The target is a DUF5615 domain-containing protein from the Patescibacteria group.

Target sequence: MKFIADENLGIRVPKYLKSLGFDIVAVKEIAQGRLDADILDIANKEQRILITLDKDFGELVFKQKLIHSGVILLRLKDESVENKEKVLLRELKSKKKFENKFTVISDPKKGRITSQ

Starting minibinder sequence: SRKKRIKALKKMKKKLDKLNSNGDDVEEIMISYLKALLNYVDAFIGSEEPEELNELLEEGYEAFQKSRETKDWSPAIKVVRKILEKLIKLFEKQ

Computed backbone of the complex, before any changes:
């Protein structure tokens, strides 16, 4: 699976994941002077799954069919670099399929309250 | 503030139940609702039930894309109603 990290992920999180062998490109490293439409064209042409924290991206996804390659929306209470890395590593190592899907990821559960 | 959120969600649900699925403005209304619902779901970040809300949001986005493609808004309306009902129930539990 190939990924592209939106500007709101910065450089550190994508760099960490890349060092672990994930195919991930950071928008912040490639987007100086480029329009958002150019970034989306790159993502779609390379079939990269977008990773973002931006909820306003949801409206853009509806209007511009960004679900073509897939979107991962992070909804985190703890937006620290450490937690972003932890959550993404857990999810990207899982057996989940993210291609051509809209996936919403939140903070890990602190404990179980169900009958499990 | 929870009472205010419950009142707003119930008003949205009443408006949704009266919505003409063949109306010219259905798409804009569904976009507006999904965007607003993302903000309401933020109240449950880190709670024990975010997984079900996340699944409903995913279903909502998928139903929206299908409805746009087919011009049949019934699937999107059904999922948005489910999300509204779940949010009302969750806020009432707090």
């Amino acid at each position: 699976m190939k990924f592209i990290a939106d500007e709101n992920l910065g450089i550190r999180v994508p760099k960490y994941l890349k060092s672990l062998g994930f195919d991930i490109v950071a928008v912040k490293e490639i987007a100086q002077g480029r329009l958002d439409a150019d970034i989306l064209d790159i993502a779609n042409k390379e079939q990269r799954i977008l990773i973002t924290l931006d909820k306003d991206f949801g409206e853009l996804v509806f209007k511009q069919k960004l679900i073509h390659s897939g979107v991962i929306l992070l909804r985190l209470k703890d937006e620290s670099v450490e937690n972003k890395e932890k959550v993404l590593l857990r999810e990207l190592k899982s057996k989940k399929k993210f291609e051509n899907k809209f996936t919403v990821i939140s903070d890990p559960k602190k404990g179980r309250i169900t009958s499990q | 503030s929870r009472k205010k959120r419950i009142k707003a969600l119930k008003k949205m649900k009443k408006k949704l139940d009266k919505l003409n699925s063949n109306g010219d403005d259905v798409e804009e209304i569904m976009i507006s609702y999904l965007k607003a619902l993302l903000n309401y779901v933020d109240a449950f970040i880190g709670s024990e039930e975010p997984e079900e809300l996340n699944e409903l949001l995913e279903e909502g986005y998928e139903a929206f894309q299908k409805s746009r493609e087919t011009k049949d808004w019934s699937p999107a309306i059904k999922v948005v109603r489910k999300i509204l009902e779940k949010l009302i129930k969750l806020f009432e539990k707090q």

All structures and binding changes described here are computational predictions, not laboratory observations.

## Mutant 1: position 65

With arginine in place of Gln65, in the binder's third helix, the predicted verdict on binding is little change. The glutamine only grazes target Val61 and Phe62, and the arginine finds no lasting partner. A long, charged side chain seems to offer these nonpolar residues nothing extra. The starting design remains the current lead.

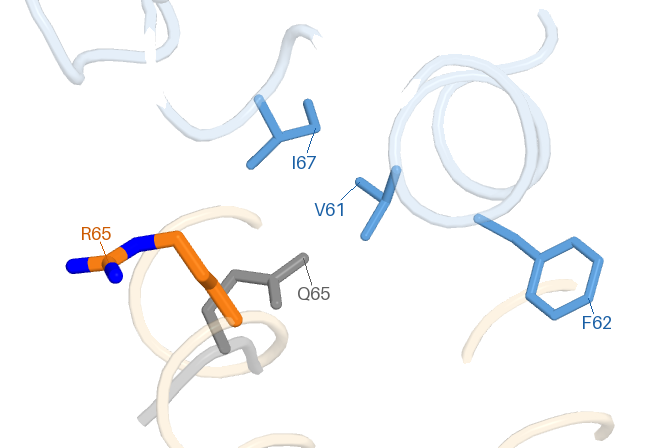
Arginine (orange) in place of binder Gln65 (gray), with target Val61, Phe62 and Ile67 in blue. The close-ups each come from a single predicted structure, whose polar contacts are dashed; the description keeps to bonds found in a majority of the models.

## Mutant 2: positions 38, 41 and 58

Isoleucine in place of Leu38, methionine in place of Val41 and aspartate in place of Glu58 are together predicted to harm binding. In the current lead's second helix, Leu38 brushes target Lys55 and Leu73, and Val41 rests against target Arg75. In the third, Glu58 lies along target Thr103 and Val104, hydrogen bonding to the latter's backbone. The mutant cannot be placed reliably on the target, so the cause stays open.

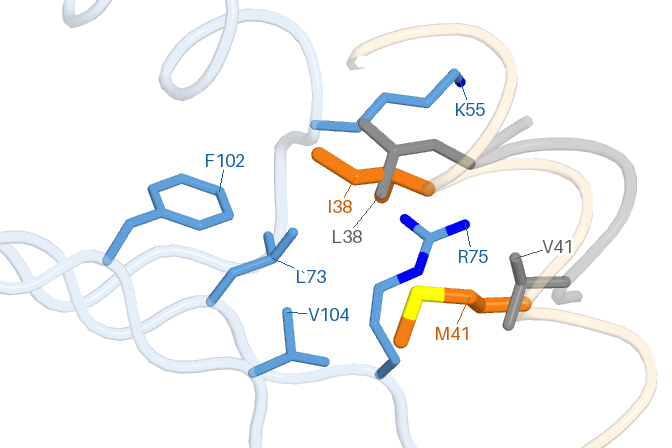
Isoleucine in place of Leu38 and methionine in place of Val41, with target Lys55, Leu73 and Arg75.

## Mutant 3: position 39

With aspartate in place of Asn39, in the second helix, predicted affinity holds steady. A hydrogen bond to target Lys55 becomes a salt bridge. That may sound like an upgrade, but charged groups pay a price for shedding water, which could cancel the added attraction. Asn39 stays.

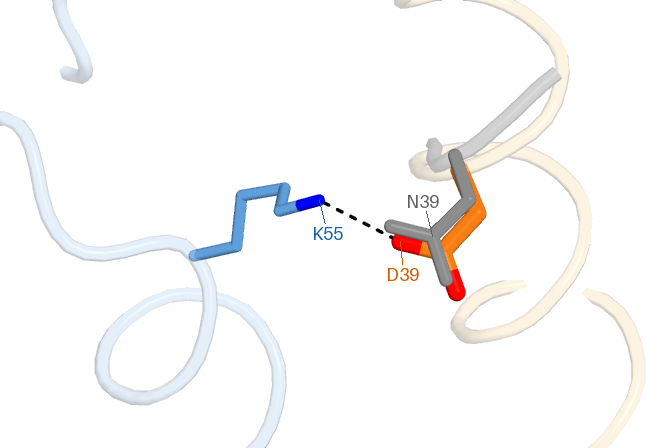
Aspartate in place of Asn39, with target Lys55.

## Mutant 4: positions 50, 54 and 58

With serine in place of Pro50, histidine in place of Asn54 and glycine in place of Glu58, all in the third helix, the binder is predicted to grip the target more tightly. Ser50, like the proline, only skims target Ser106. His54 keeps the asparagine's contact with target Val104 and hydrogen bond to Ser106, and adds packing against Arg75 and Ser106.

Gly58 gives up the glutamate's hold on target Thr103 and Val104, and binder Val41 leaves target Arg75. No single replacement can take the credit, and all three pass into the current lead.

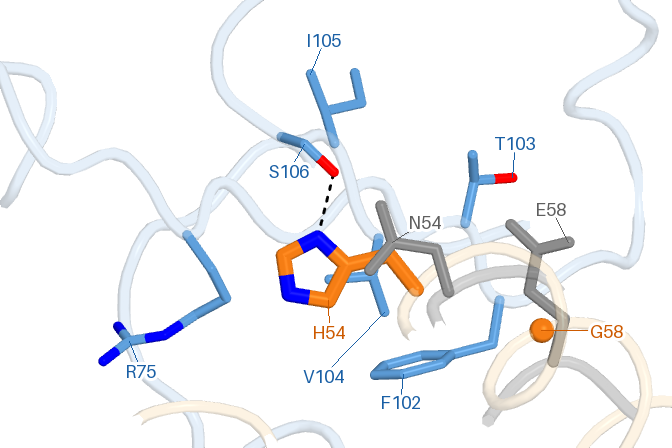
Histidine in place of Asn54 and glycine in place of Glu58, with target Arg75 and Phe102 through Ser106.

## Mutant 5: position 54

Predicted affinity stays about the same with asparagine in place of His54. The asparagine retains the contact with target Val104 and the hydrogen bond to Ser106, but not the packing against Arg75. The binder shifts, trading some packing for hydrogen bonds from its Glu62 and Gln65 to the target backbone, which may compensate. Histidine looks dispensable in this setting, though the current lead keeps it.

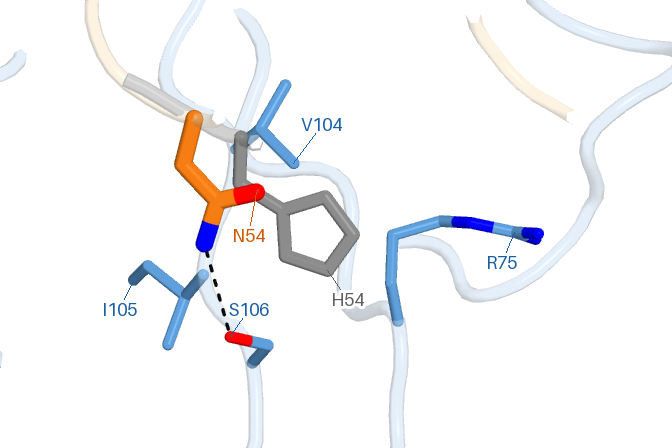
Asparagine in place of His54, with target Arg75, Val104 and Ser106.

## Mutant 6: position 58

For asparagine in place of Gly58, the computed verdict is improved binding. Glycine, having no side chain, scarcely reaches target Phe102. Asparagine lies against target Thr103 and Val104 and hydrogen bonds to the Val104 backbone. A neutral amide plausibly suits a strand with backbone groups available for pairing.

The binder also resettles: its Glu27 forms a salt bridge with target Lys65, its Glu51 bonds to the backbone of target Lys109, and its Tyr61 meets target Val104, while its Lys35 stops packing against target Glu59. Asn58 joins the current lead.

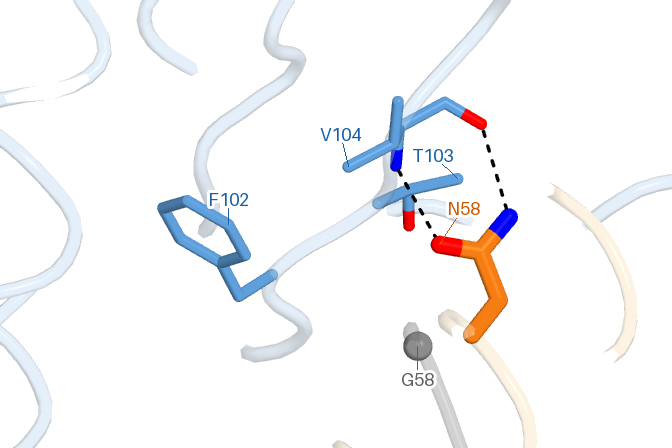
Asparagine in place of Gly58, with target Phe102, Thr103 and Val104.

## Mutant 7: position 65

Methionine in place of Gln65 is predicted to benefit binding. In the current lead the glutamine now sits against target Phe62, and methionine does likewise. With the partner unchanged, the likely difference is chemical: a flexible, nonpolar, sulfur-containing chain suits an aromatic ring better than an amide or the arginine tried earlier. Met65 is carried forward.

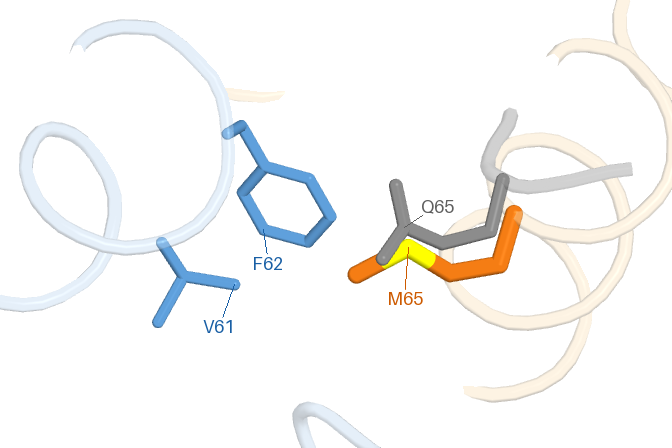
Methionine in place of Gln65, with target Val61 and Phe62.

## Mutant 8: position 58

With valine in place of Asn58, the binder is expected to grip far less tightly. Valine touches target Phe102 instead of Thr103, and its side chain cannot hydrogen bond to the Val104 backbone. The binder moves, pulling its Glu27 from target Lys65 and its Ile31 from target Phe62 and Lys63. New contacts through binder Leu34 and Leu38 apparently cannot make up the loss, and Asn58 stays.

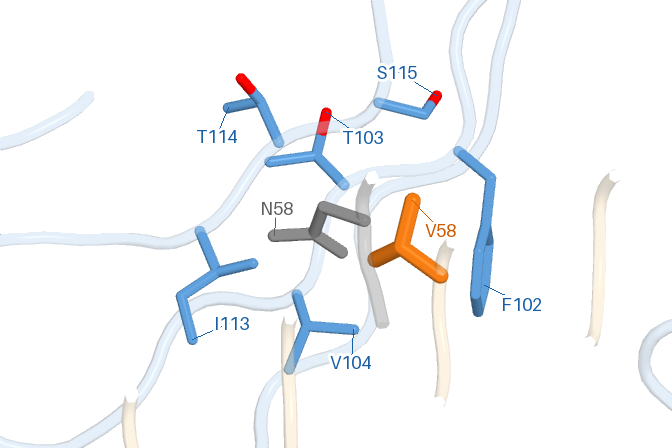
Valine in place of Asn58, with target Phe102, Thr103 and Val104.

## Mutant 9: positions 39, 45 and 54

Predicted affinity drops sharply with aspartate in place of Asn39, threonine in place of Ile45 and asparagine in place of His54. In the current lead, Asn39 bonds to target Lys55, the loop residue Ile45 lies against target Arg75 and Lys77, and His54 engages target Val104 and Ser106. No trustworthy arrangement emerges for the mutant. It is tempting to blame the threonine, since the other two replacements were neutral before, but those results came from earlier leads.

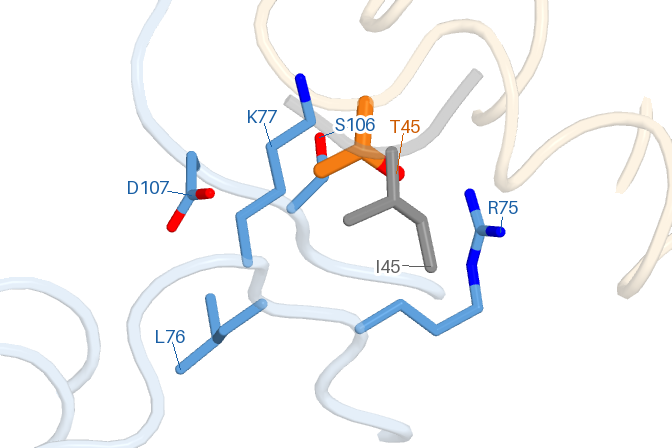
Threonine in place of Ile45, with target Arg75, Leu76 and Lys77.

## Mutant 10: position 34

For valine in place of Leu34, in the second helix, the predicted verdict is much weaker binding. Leu34 has no consistent target contact in the current lead, whereas valine meets target Glu59 and Phe62. The binder shifts, however, and despite other gains it loses the contacts of its Tyr61, Glu62 and Met65 with target Val104, Lys101 and Phe62, respectively. Valine is shorter and less comfortable in a helix, so it may disturb how the binder presents its surface. The current lead keeps leucine.

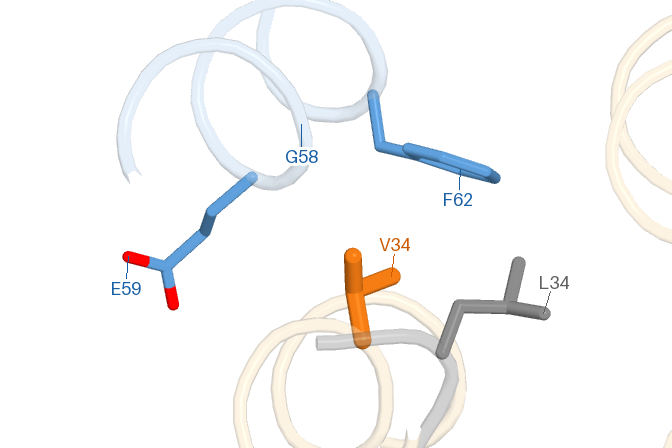
Valine in place of Leu34, with the old binder laid onto the new pose beside target Gly58, Glu59 and Phe62.

## Mutant 11: position 54

Asparagine in place of His54, now alongside Asn58 and Met65, is predicted to be very harmful to binding. The hydrogen bond to target Ser106 survives, but packing against Val104 and Ser106 goes, as does that of binder Glu62 against target Lys101. In mutant 5, asparagine kept the Val104 contact and the binder found new hydrogen bonds, which may explain the difference. A replacement tolerated in one design can be costly in the next, and His54 stays.

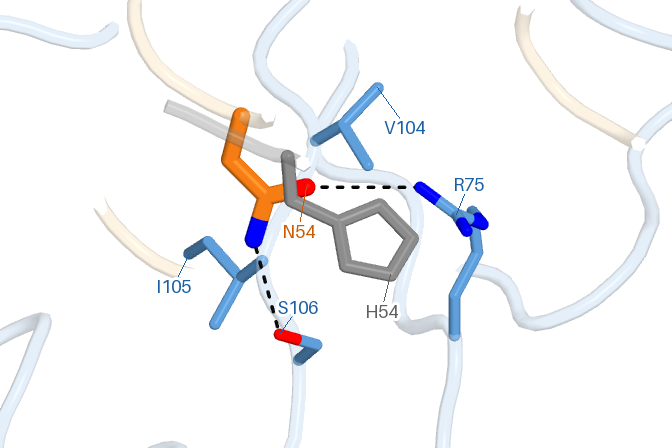
Asparagine in place of His54, with target Arg75 and Val104 through Ser106.

## Mutant 12: position 45

With threonine in place of Ile45 on its own, modelled affinity declines steeply. Isoleucine rests on target Arg75 and Lys77, while threonine touches Leu76 and Lys77 and loses Arg75. Arginine and lysine have long hydrocarbon stems beneath their charged tips, and these probably favor the larger, nonpolar isoleucine. Two of the replacements in mutant 9 are thus each damaging alone.

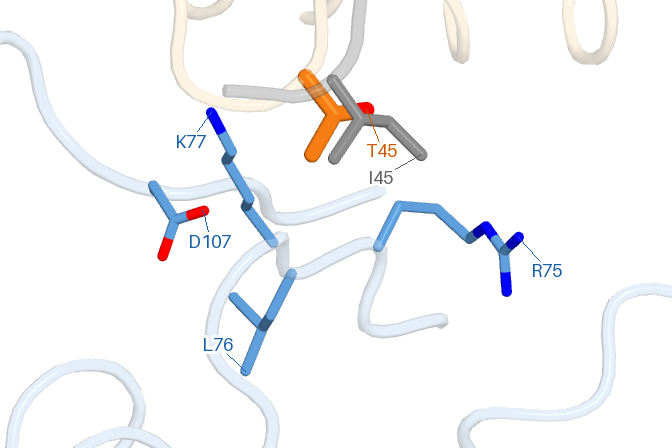
Threonine in place of Ile45, with target Arg75, Leu76, Lys77 and Asp107.

## Mutant 13: position 46

With glutamate in place of Gly46, in the same loop, the binder is predicted to hold the target less tightly. Glycine just grazes target Lys77, and glutamate packs against it without forming a salt bridge. Elsewhere, binder Glu51 and His54 gain packing while Glu62 loses some. These contacts do not clearly explain the decline; perhaps the loop needs glycine's backbone freedom. Gly46 is retained.

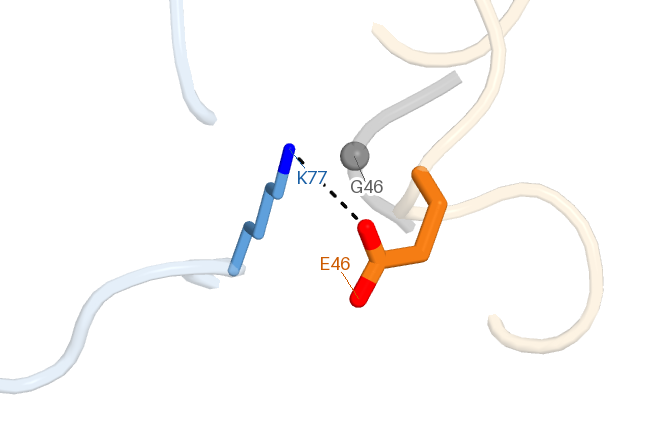
Glutamate in place of Gly46, with target Lys77.

## Mutant 14: positions 45, 46 and 50

Predicted affinity falls a long way with threonine in place of Ile45, glutamate in place of Gly46 and leucine in place of Ser50. The current lead's loop meets target Arg75 and Lys77, and its Ser50 lightly touches target Ser106, but the mutant's placement is too uncertain for comparison. Both loop replacements are unfavorable alone, so the leucine's own effect is unknown.

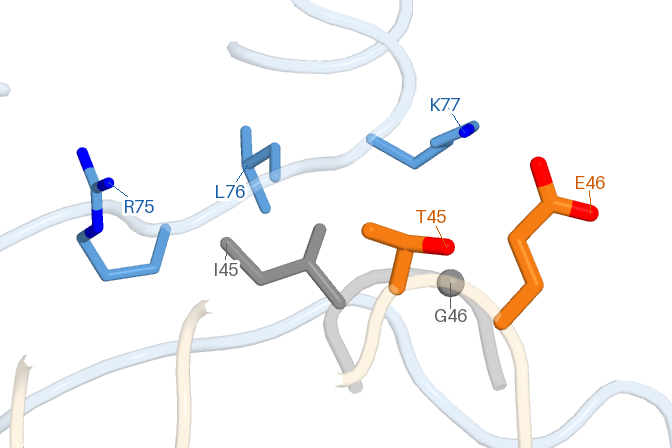
Threonine in place of Ile45 and glutamate in place of Gly46, laid onto the earlier design's pose beside target Arg75, Leu76 and Lys77.

## Mutant 15: position 47

For glutamate in place of Ser47, another loop residue, the computed verdict is much worse binding. The serine has no stable target contact and the mutant has no dependable bound arrangement, so contacts offer no explanation. One possibility is that the small serine helps shape the loop carrying Ile45. The current lead is unchanged.

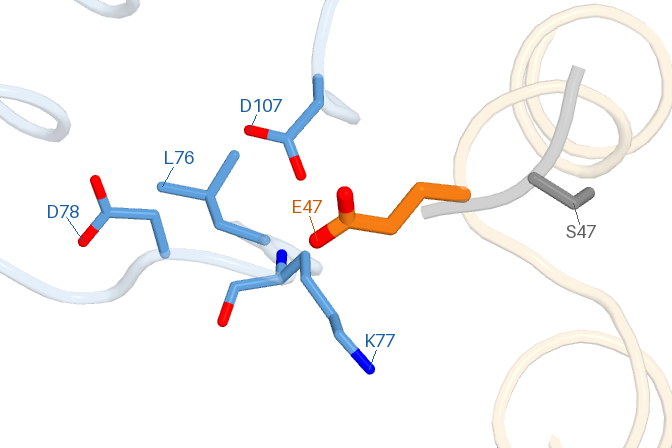
Glutamate in place of Ser47, laid onto the earlier design's pose beside target Lys77, Asp78 and Asp107.

## Mutant 16: positions 54, 58 and 62

Asparagine in place of His54, glutamate in place of Asn58 and aspartate in place of Glu62 are together predicted to do great harm to binding. Asn54 hydrogen bonds to target Arg75 and Ser106, and Glu58 preserves the backbone bond to target Val104. The shorter Asp62, however, loses the packing and salt bridge with target Lys101. The binder shifts, and its Glu27, Tyr61 and Met65 part from target Lys65, Val104 and Phe62, respectively. The aspartate's share of the damage cannot be separated out.

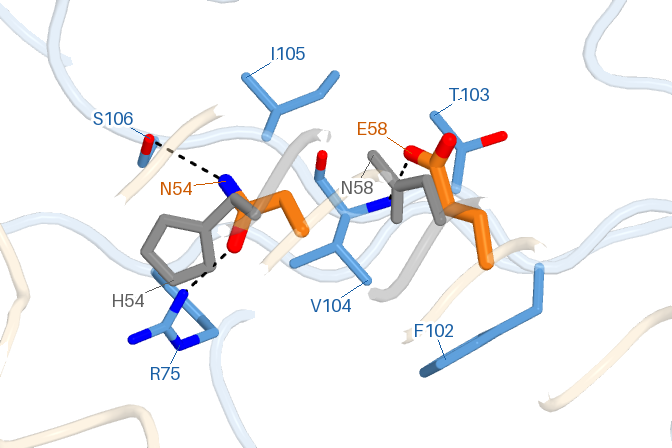
Asparagine in place of His54 and glutamate in place of Asn58, with target Arg75, Thr103, Val104 and Ser106.

## Mutant 17: position 58

With only glutamate in place of Asn58, expected affinity declines sharply. Both side chains touch target Thr103 and bond to the Val104 backbone, so the local contacts look alike. Yet the binder moves, losing the salt bridge from its Glu27 to target Lys65 and the packing of its Tyr61 and Glu62 against target Val104 and Lys101. The longer, charged side chain may reach the strand only at the expense of the wider fit. Asn58 remains.

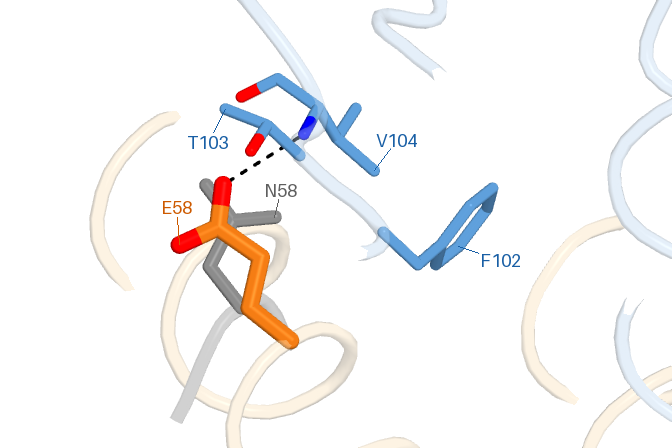
Glutamate in place of Asn58, with target Phe102, Thr103 and Val104.

## Mutant 18: position 42

With asparagine in place of Asp42, in the second helix, the binder's predicted grip is far weaker. The aspartate forms salt bridges with target Lys55 and Arg75, and the mutant cannot be positioned with confidence. Asparagine is nearly the same size but neutral, which suggests that the negative charge is what matters. Asp42 is kept.

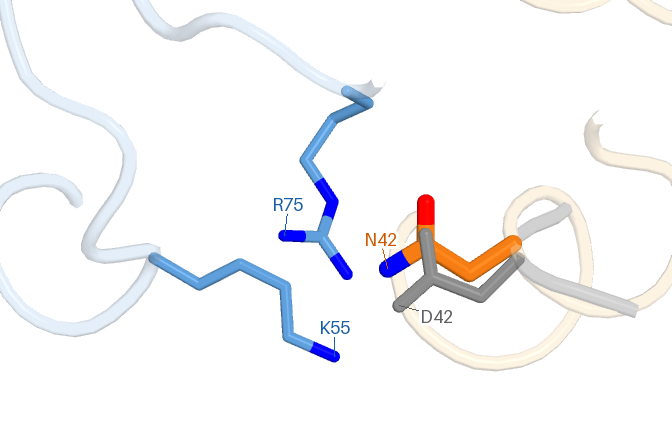
Asparagine in place of Asp42, laid onto the earlier design's pose beside target Lys55 and Arg75.

## What the target wants from a binder

The best design is mutant 7, with serine in place of Pro50, histidine in place of Asn54, asparagine in place of Glu58 and methionine in place of Gln65. It is predicted to bind far better than the starting design, and its interface is modelled with confidence.

Final sequence: SRKKRIKALKKMKKKLDKLNSNGDDVEEIMISYLKALLNYVDAFIGSEESEELHELLNEGYEAFMKSRETKDWSPAIKVVRKILEKLIKLFEKQ

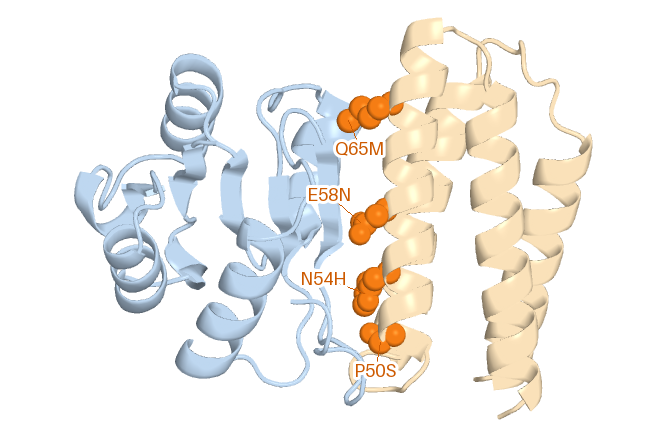
The whole final complex, with the target pale blue, the binder pale orange and the side chains that differ from the start as orange spheres.

Along the target's stretch from Lys101 to Ser106, the predictions favor a neutral amide at binder position 58 to bond with the Val104 backbone and, in that setting, histidine at 54 to combine packing with a hydrogen bond to Ser106. Binder Glu62 pairs with target Lys101, though its contribution is not isolated.

Around target Phe62, they favor nonpolar and aromatic side chains: methionine at binder position 65, alongside Ile31, Tyr61 and Phe64. At the target's basic patch, they favor a negative charge at binder position 42 to bridge Lys55 and Arg75, and a nonpolar isoleucine at 45 to lie against Arg75 and Lys77.

In the binder, the predictions argue against neutralizing Asp42, putting threonine at 45, or using valine or glutamate at 58. They also favor keeping Leu34 over valine, and Gly46 and Ser47 over glutamate, even though these residues make little direct contact with the target.